# Substitutions in a nanobody against an Asgard transcriptional regulator

The target is a winged helix-turn-helix transcriptional regulator from the Asgard group.

Target sequence: MIDPLNRKIVNILLEDSRTPYVTIAEKINRSESTVRQRISKLLEKGIIEKYTIQIDPAALGYNSVAYIGLNVESPKLLKVLRDLKKVEGIVTISTTTGDYMILCEIWAEDGVHLTKISEKIEEIDGVLEIRPSMILDKYYL

Starting nanobody, numbered sequentially along the chain: QLQLVESGGGLVQAGGSMRLSCAASRNIVGDSMGWHRQAPGKQRELVAKIYKEKPRYADSVKGRFTISRDNTKNTVYLQMNSLKVEDTAVYYCAALDFAAFERYWGQGTQVTVSS

Co-folded model of the target and the binder:
């Protein structure tokens, strides 16, 4: 359970992870030393898993971005997850409830590449159905 | 655009057999073809699919149902044997067009299995 002070720090970082520690300290009315020590501990405990960036995939040459939802044979769920991790172009894998059991986000160079990735997924043993959806725009709040 | 038209549904007694057909409006060689069903008050579920020469089946129909395709007629079949009351549903033909990155659906055909 994250304590209230750590929650304030994390909420500031969720809005902008490059917020200087001195600015965080001012916002929460604590010393910069306290902020630094708490963030270090959050990293050590794995509560902050990593720092990364959000980027436009097209800037890296990924011009076809999609979700693929999967339904799979229930006994093969873990095997399918393992096989999906080997497919180049999948950037996230989630297990879900609702209309499908697995949701993948895929970054492909173009439509031909997206087709090849989709065919590889369809051929995985245990995959019953895939449901493709092109990502047209993403809005981060 | 791909049109799919199902036929062959109707009323059948439990233990009986029925064959559904799905005619496609174009060549389907590269598509993943399948049958789904939806019983009243339930979610639509996959019954069977065939991609290339590899059929796959939902557990509830394995051993009883057979999916096949005739690419020269652009037609997909579902042979349903040993039918149960639980198989009662609207059956939909579906295609996944990998190049278009789209799934297409037929209008559905009713299968009713009476005891």
């Amino acid at each position: 359970m994250i304590d209230p002070l750590n929650r304030k720090i994390v909420n500031i970082l969720l809005e902008d992870s490059r917020t200087p520690y001195v600015t965080i300290a001012e916002k929460i009315n604590r010393s910069e030393s306290t902020v630094r020590q708490r963030i270090s501990k959050l990293l050590e405990k794995g509560i902050i898993e990593k720092y990364t960036i959000q980027i436009d995939p097209a800037a890296l040459g990924y011009n076809s971005v999609a979700y693929i939802g999967l339904n799979v044979e229930s006994p093969k769920l873990l095997k399918v997850l393992r096989d999906l991790k080997k497919v180049e172009g999948i950037v996230t894998i989630s297990t879900t409830t609702g209309d499908y059991m697995i949701l993948c986000e895929i970054w492909a160079e173009d439509g031909v590449h997206l087709t090849k990735i989709s065919e590889k997924i369809e051929e995985i043993d245990g995959v019953l159905e895939i449901r493709p959806s092109m990502i047209l725009d993403k809005y981060y709040l | 655009q791909l049109q799919l038209v199902e036929s062959g549904g109707g009323l059948v007694q439990a233990g009986g057999s029925m064959r559904l057909s799905c005619a496609a409006s174009r060549n389907i060689v590269g598509d993943s073809m399948g049958w789904h069903r939806q019983a009243p008050g339930k979610q639509r579920e996959l019954v069977a699919k065939i991609y290339k020469e590899k059929p796959r089946y939902a557990d509830s129909v394995k051993g009883r149902f057979t999916i096949s395709r005739d690419n020269t007629k652009n037609t997909v079949y579902l042979q349903m044997n040993s039918l149960k009351v639980e198989d009662t549903a609207v059956y939909y033909c579906a295609a996944l067009d990998f190049a278009a990155f789209e799934r297409y659906w037929g209008q559905g055909t009713q299968v009713t299995v009476s005891s």

Every structure here is a model, and every verdict on binding is a prediction drawn from it rather than a measurement.

## Phenylalanine 101 to valine

Predicted affinity following this CDR3 substitution decreases sharply from that of the starting design, our first incumbent. The binder's Phe101 lies against target residues Ala66, Ile68, Leu114, Pro132, Ser133 and Met134. Valine is probably too small to cover this largely hydrophobic patch, and the candidate has no reliable modeled pose.

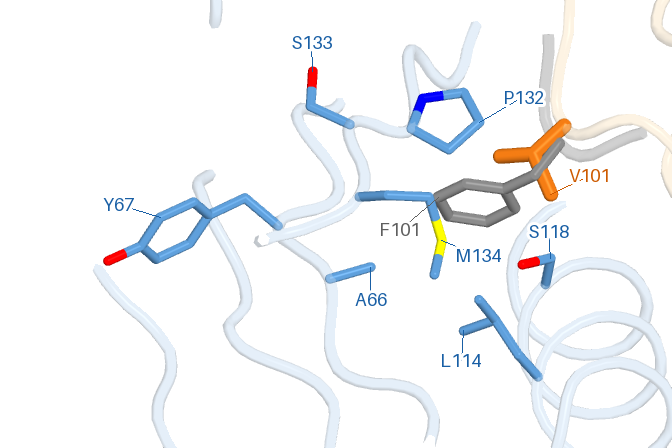
Phenylalanine 101 to valine, with the old side chain gray, the new one orange, and target residues including Leu114, Pro132 and Met134 blue. The close-ups each come from a single predicted structure, whose polar contacts are dashed; the description keeps to bonds found in a majority of the models.

## Tyrosine 51 to arginine

In silico, this CDR2 candidate's affinity declines relative to the incumbent. Tyr51 rests against the target's Glu122 and Glu123. Arginine would complement their charge, yet the model cannot place the candidate with confidence, hinting that the ring matters more.

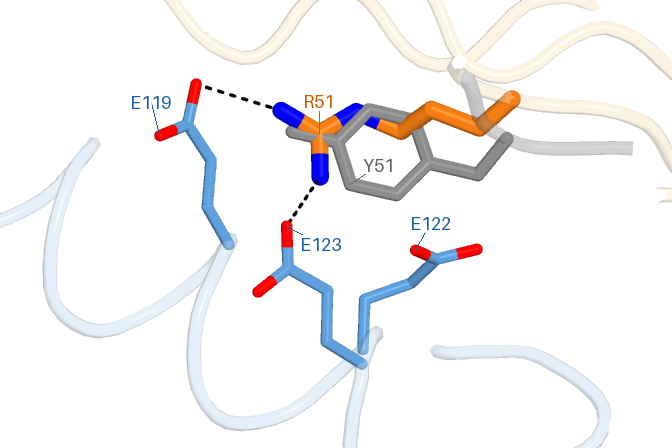
Tyrosine 51 to arginine, beside target Glu119, Glu122 and Glu123.

## Serine 32 to arginine, leucine 96 to threonine, alanine 99 to serine

In simulations, this candidate binds far less favorably than the incumbent. Ser32 in CDR1 hydrogen-bonds to target Glu122. In CDR3, Leu96 packs against target Ile130 and Pro132, while Ala99 grazes target Thr115. No dependable pose emerges with all three replaced, and their effects cannot be separated.

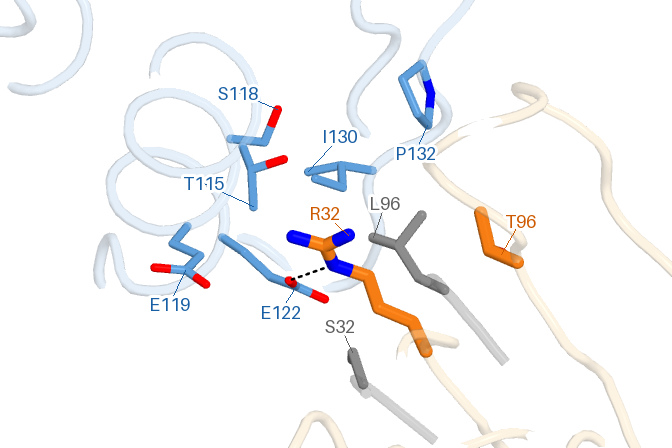
Serine 32 to arginine and leucine 96 to threonine, near target Glu122, Ile130 and Pro132.

## Tyrosine 51 to threonine

Predicted affinity after this substitution is reduced. The candidate's placement is uncertain, but a short, branched threonine presumably cannot match the broad surface that tyrosine lays against target Glu122 and Glu123.

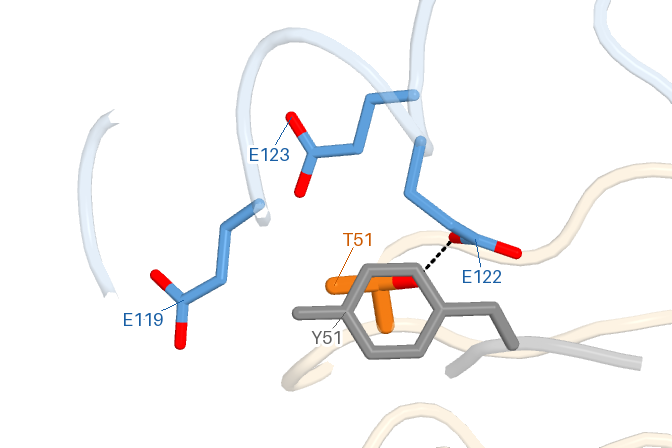
Tyrosine 51 to threonine, beside target Glu119, Glu122 and Glu123.

## Tyrosine 51 to phenylalanine

With the incumbent as reference, computed affinity increases. The ring keeps its contacts with target Glu122 and Glu123 and adds Glu119 on the same helix, while the binder's Phe98 gains packing against target Thr115.

Glutamate has a hydrocarbon stretch beneath its charged tip, and a ring without the hydroxyl may settle onto it more easily. This candidate becomes the incumbent.

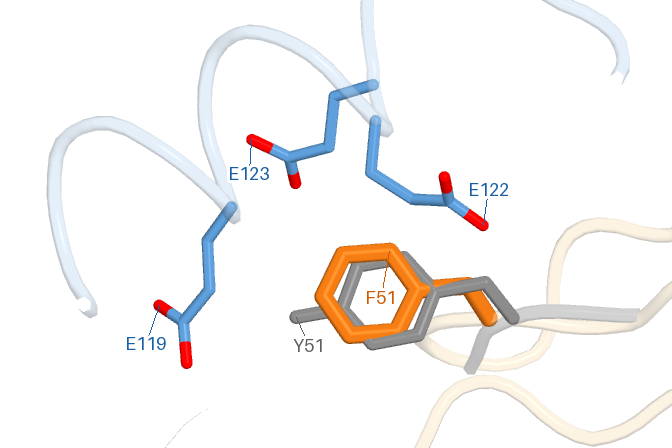
Tyrosine 51 to phenylalanine, beside target Glu119, Glu122 and Glu123.

## Methionine 33 to valine, arginine 56 to histidine, glutamate 102 to glutamine

In silico, affinity improves over the incumbent. In CDR2, Arg56 only brushes target residues 123 to 125, whereas His56 packs against target Leu128. In CDR3, Gln102 lightly touches target Pro132, where glutamate had no consistent partner. Position 33 in CDR1 makes no lasting target contact in either form, and the binder's Lys49 loses its packing against target Glu122.

The histidine contact may help, but no substitution is tested alone. All three carry forward.

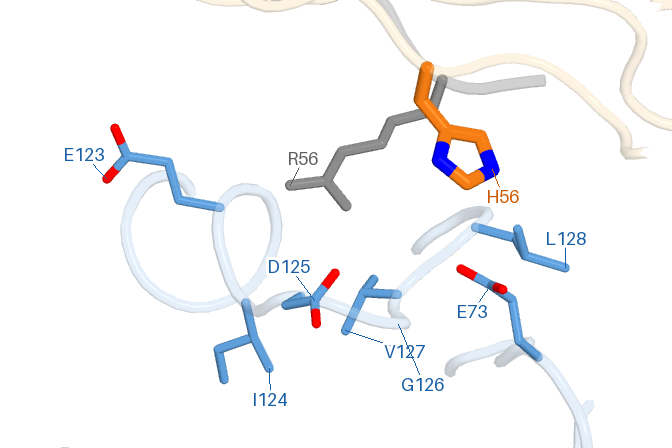
Arginine 56 to histidine, near target Glu123, Ile124, Asp125 and Leu128.

## Lysine 49 to leucine

The modeled candidate binds much less favorably than the incumbent. Lys49 in CDR2 forms a salt bridge with target Glu122 and hydrogen-bonds to the target backbone at Val127 and Leu128. Leucine's side chain can do neither, which may explain why no convincing pose appears.

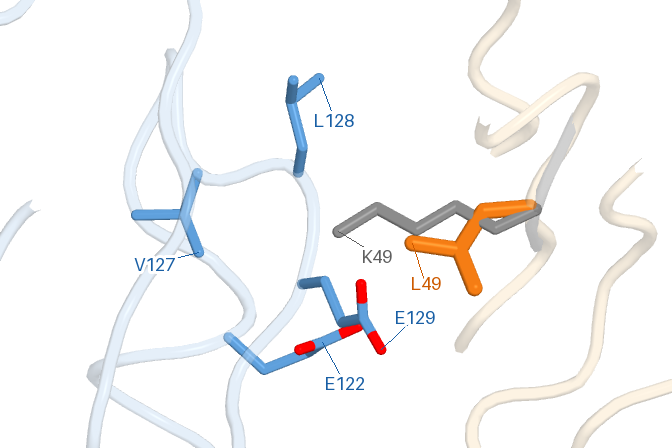
Lysine 49 to leucine, overlaid on the incumbent's pose, with target Glu122, Val127 and Leu128.

## Phenylalanine 98 to tyrosine

Expected affinity after this CDR3 substitution is greatly reduced. Phe98 lies along the target helix at Thr115, Ser118, Glu119 and Glu122, and makes a backbone hydrogen bond with that threonine. Tyrosine adds only a hydroxyl, yet leaves the pose unresolved. The site may lack room or a bonding partner for it.

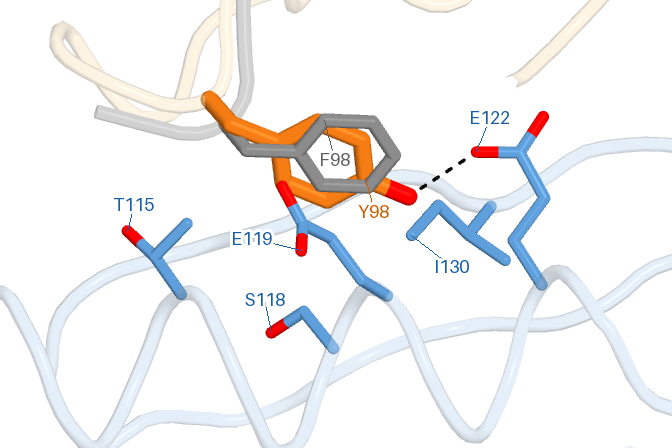
Phenylalanine 98 to tyrosine, beside target Thr115, Ser118, Glu119 and Glu122.

## Leucine 96 to threonine

Against the incumbent, predicted affinity decreases steeply when this substitution is made alone. Leucine packs against target Ile130 and Pro132, while threonine merely skims Ile130. Elsewhere, the binder's His36 gains a hydrogen bond to target Glu129 and its Phe98 reaches target Ile130. These gains apparently cannot offset putting a shorter, polar residue on a hydrophobic surface.

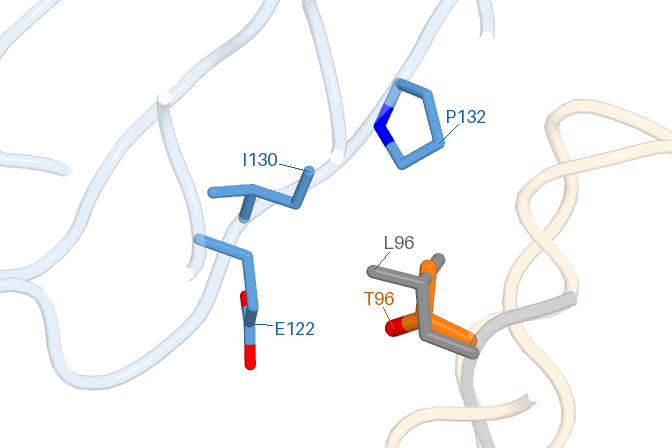
Leucine 96 to threonine, near target Glu122, Ile130 and Pro132.

## Phenylalanine 101 to isoleucine

In silico, affinity falls far below the incumbent's. Isoleucine retains contact with target Leu114 and Pro132 but loses Ala66, Ile68, Ser133 and Met134. As with valine, being hydrophobic seems insufficient without the ring's reach.

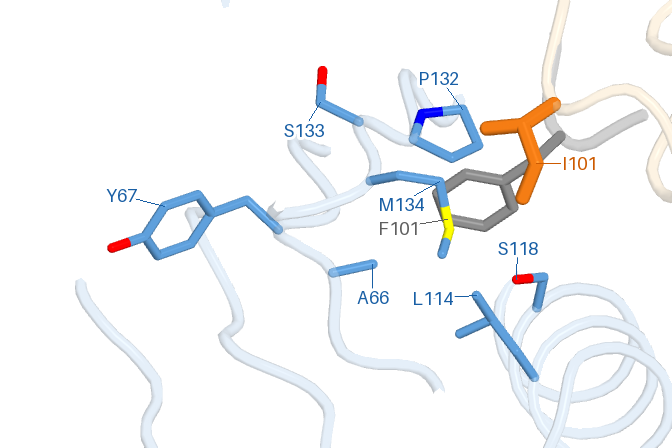
Phenylalanine 101 to isoleucine, among target Ala66, Leu114, Pro132 and Met134.

## Lysine 49 to tryptophan

In simulations, this candidate binds far less favorably than the incumbent, and its position on the target is uncertain. Tryptophan is bulky and cannot form lysine's salt bridge with target Glu122. Together with the leucine result, this suggests that the site needs a charged tip able to bond to the nearby target backbone too.

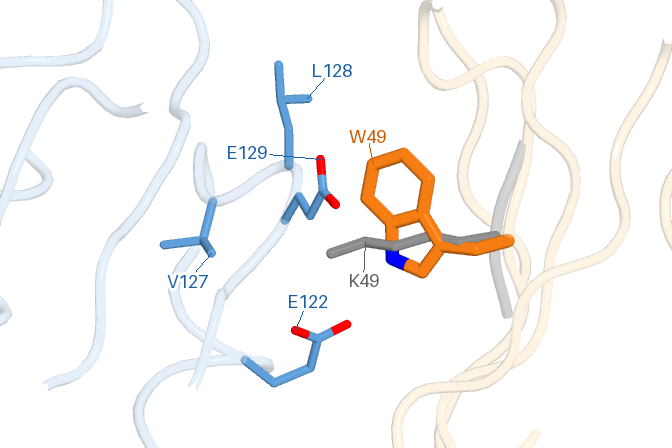
Lysine 49 to tryptophan, overlaid on the incumbent's pose, with target Glu122, Val127 and Leu128.

## Arginine 103 to asparagine

Predicted affinity after this CDR3 substitution is improved. Arg103 makes a salt bridge with target Glu129 and a hydrogen bond to the backbone of target Ile130. Asparagine keeps only the hydrogen bond, so the contacts do not explain the gain, though a shorter side chain may cost less to hold still. Asn103 joins the incumbent.

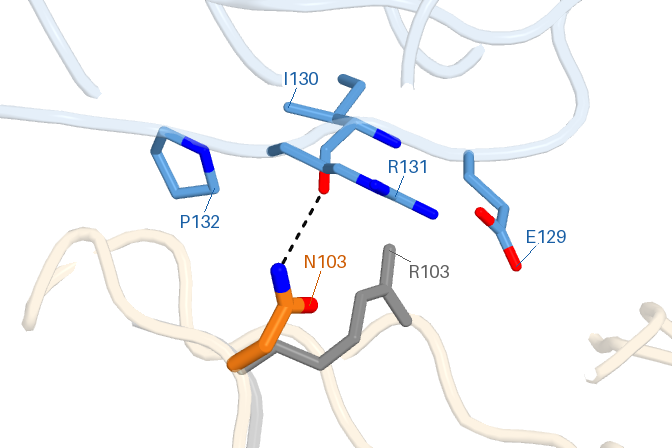
Arginine 103 to asparagine, beside target Glu129, Ile130, Arg131 and Pro132.

## Leucine 96 to lysine, phenylalanine 98 to serine, glutamine 102 to isoleucine

Compared with the incumbent, computed affinity decreases greatly, and the model settles on no clear pose. Lysine brings a charge where leucine meets target Ile130 and Pro132, and serine removes the ring lying along the target helix. Gln102 has only a glancing contact to lose. The first two look more suspect, but this candidate cannot isolate them.

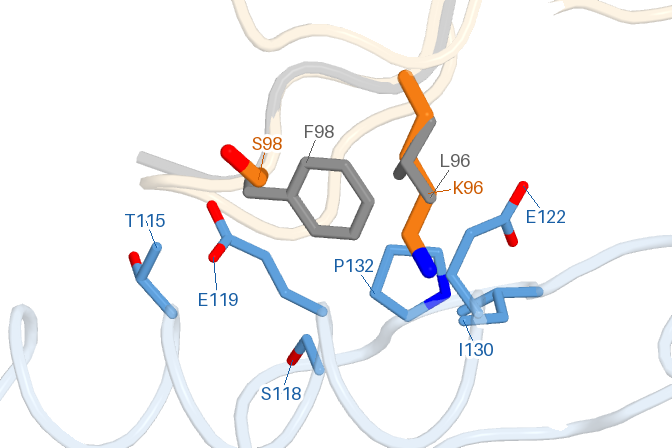
Phenylalanine 98 to serine and leucine 96 to lysine, overlaid on the incumbent's pose, near target Thr115, Glu122, Ile130 and Pro132.

## Phenylalanine 51 to lysine

In silico, affinity declines sharply relative to the incumbent. Lysine trades the ring's packing against target Glu119, Glu122 and Glu123 for salt bridges with the latter two, and the binder's Ser32 stops packing against target Glu122. Salt bridges must compete with water, and here they seem a poor exchange for a close fit.

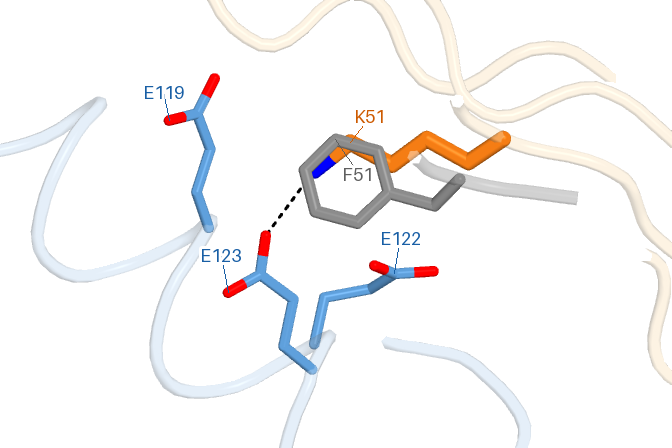
Phenylalanine 51 to lysine, beside target Glu119, Glu122 and Glu123.

## Phenylalanine 101 to isoleucine, with Asn103 in place

The simulated candidate binds much less favorably than the incumbent. Isoleucine again reaches only Leu114 and Pro132 of the target patch, so the nearby substitution does not appear to ease the need for a ring.

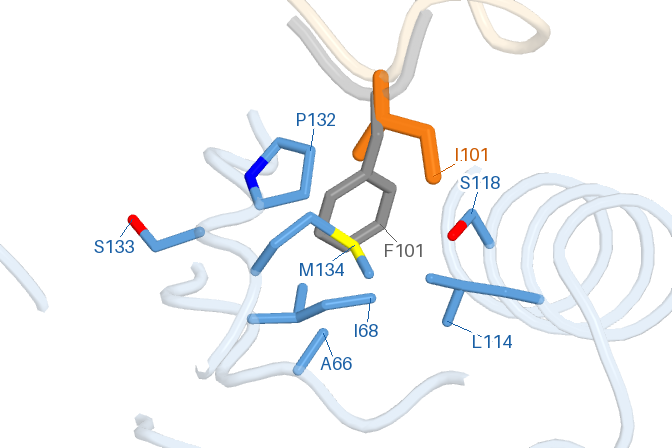
Phenylalanine 101 to isoleucine, among target Ala66, Ile68, Leu114, Pro132 and Met134.

## Phenylalanine 51 to arginine, phenylalanine 98 to methionine, alanine 99 to valine

Expected affinity after these substitutions is greatly reduced, and the pose is unreliable. Both rings on the target helix disappear, while valine adds bulk where alanine hardly meets target Thr115. Earlier candidates point toward the lost rings, although the individual contributions are unknown.

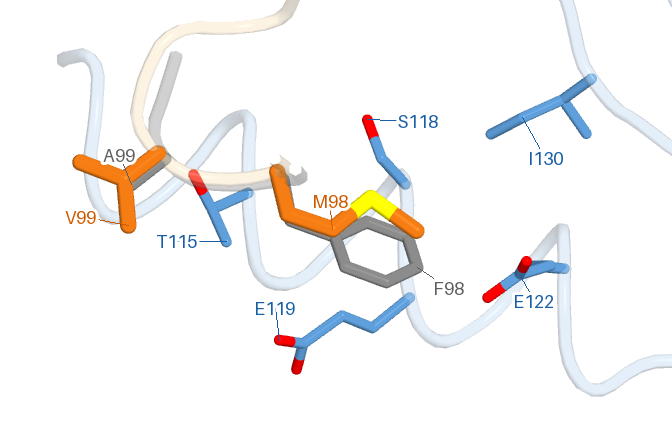
Phenylalanine 98 to methionine and alanine 99 to valine, near target Thr115, Ser118, Glu119 and Glu122.

## The final design

The best design in the series carries Val33, Phe51, His56, Gln102 and Asn103. Its interface is modeled with confidence, and it is predicted to bind far more favorably than the start.

Final sequence: QLQLVESGGGLVQAGGSMRLSCAASRNIVGDSVGWHRQAPGKQRELVAKIFKEKPHYADSVKGRFTISRDNTKNTVYLQMNSLKVEDTAVYYCAALDFAAFQNYWGQGTQVTVSS

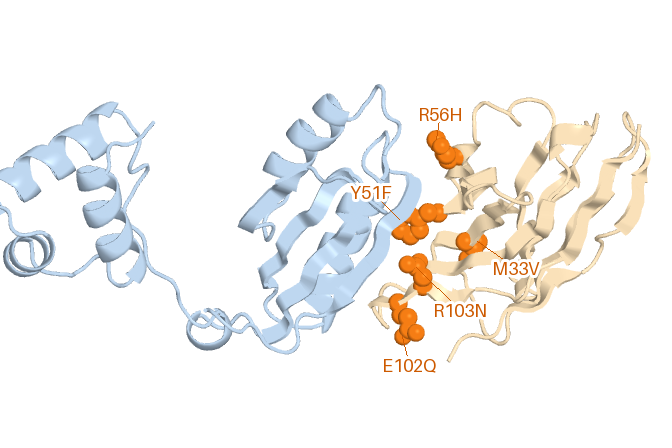
The final complex, with the target pale blue, the binder pale orange and side chains that differ from the start as orange spheres.

## What this target wants from a binder

The predictions favor phenylalanine at binder position 101, spanning the target's hydrophobic patch, and at 51 and 98, lying along its acidic helix. They also favor leucine at 96, against target Ile130 and Pro132.

Among polar residues, they favor lysine at 49, linking target Glu122 with the nearby backbone, and asparagine over arginine at 103, bonding to the backbone of target Ile130. The binder's Ser32, His36 and Lys52 add polar contacts with target glutamates, but are never varied alone. Its Val33, His56 and Gln102 are supported only as a group.

The models argue against smaller aliphatic residues at 101, an added hydroxyl at 98, threonine at 96 and hydrophobic replacements at 49. They also disfavor swapping the ring at 51 for threonine or a positive charge, however inviting the target's glutamates look.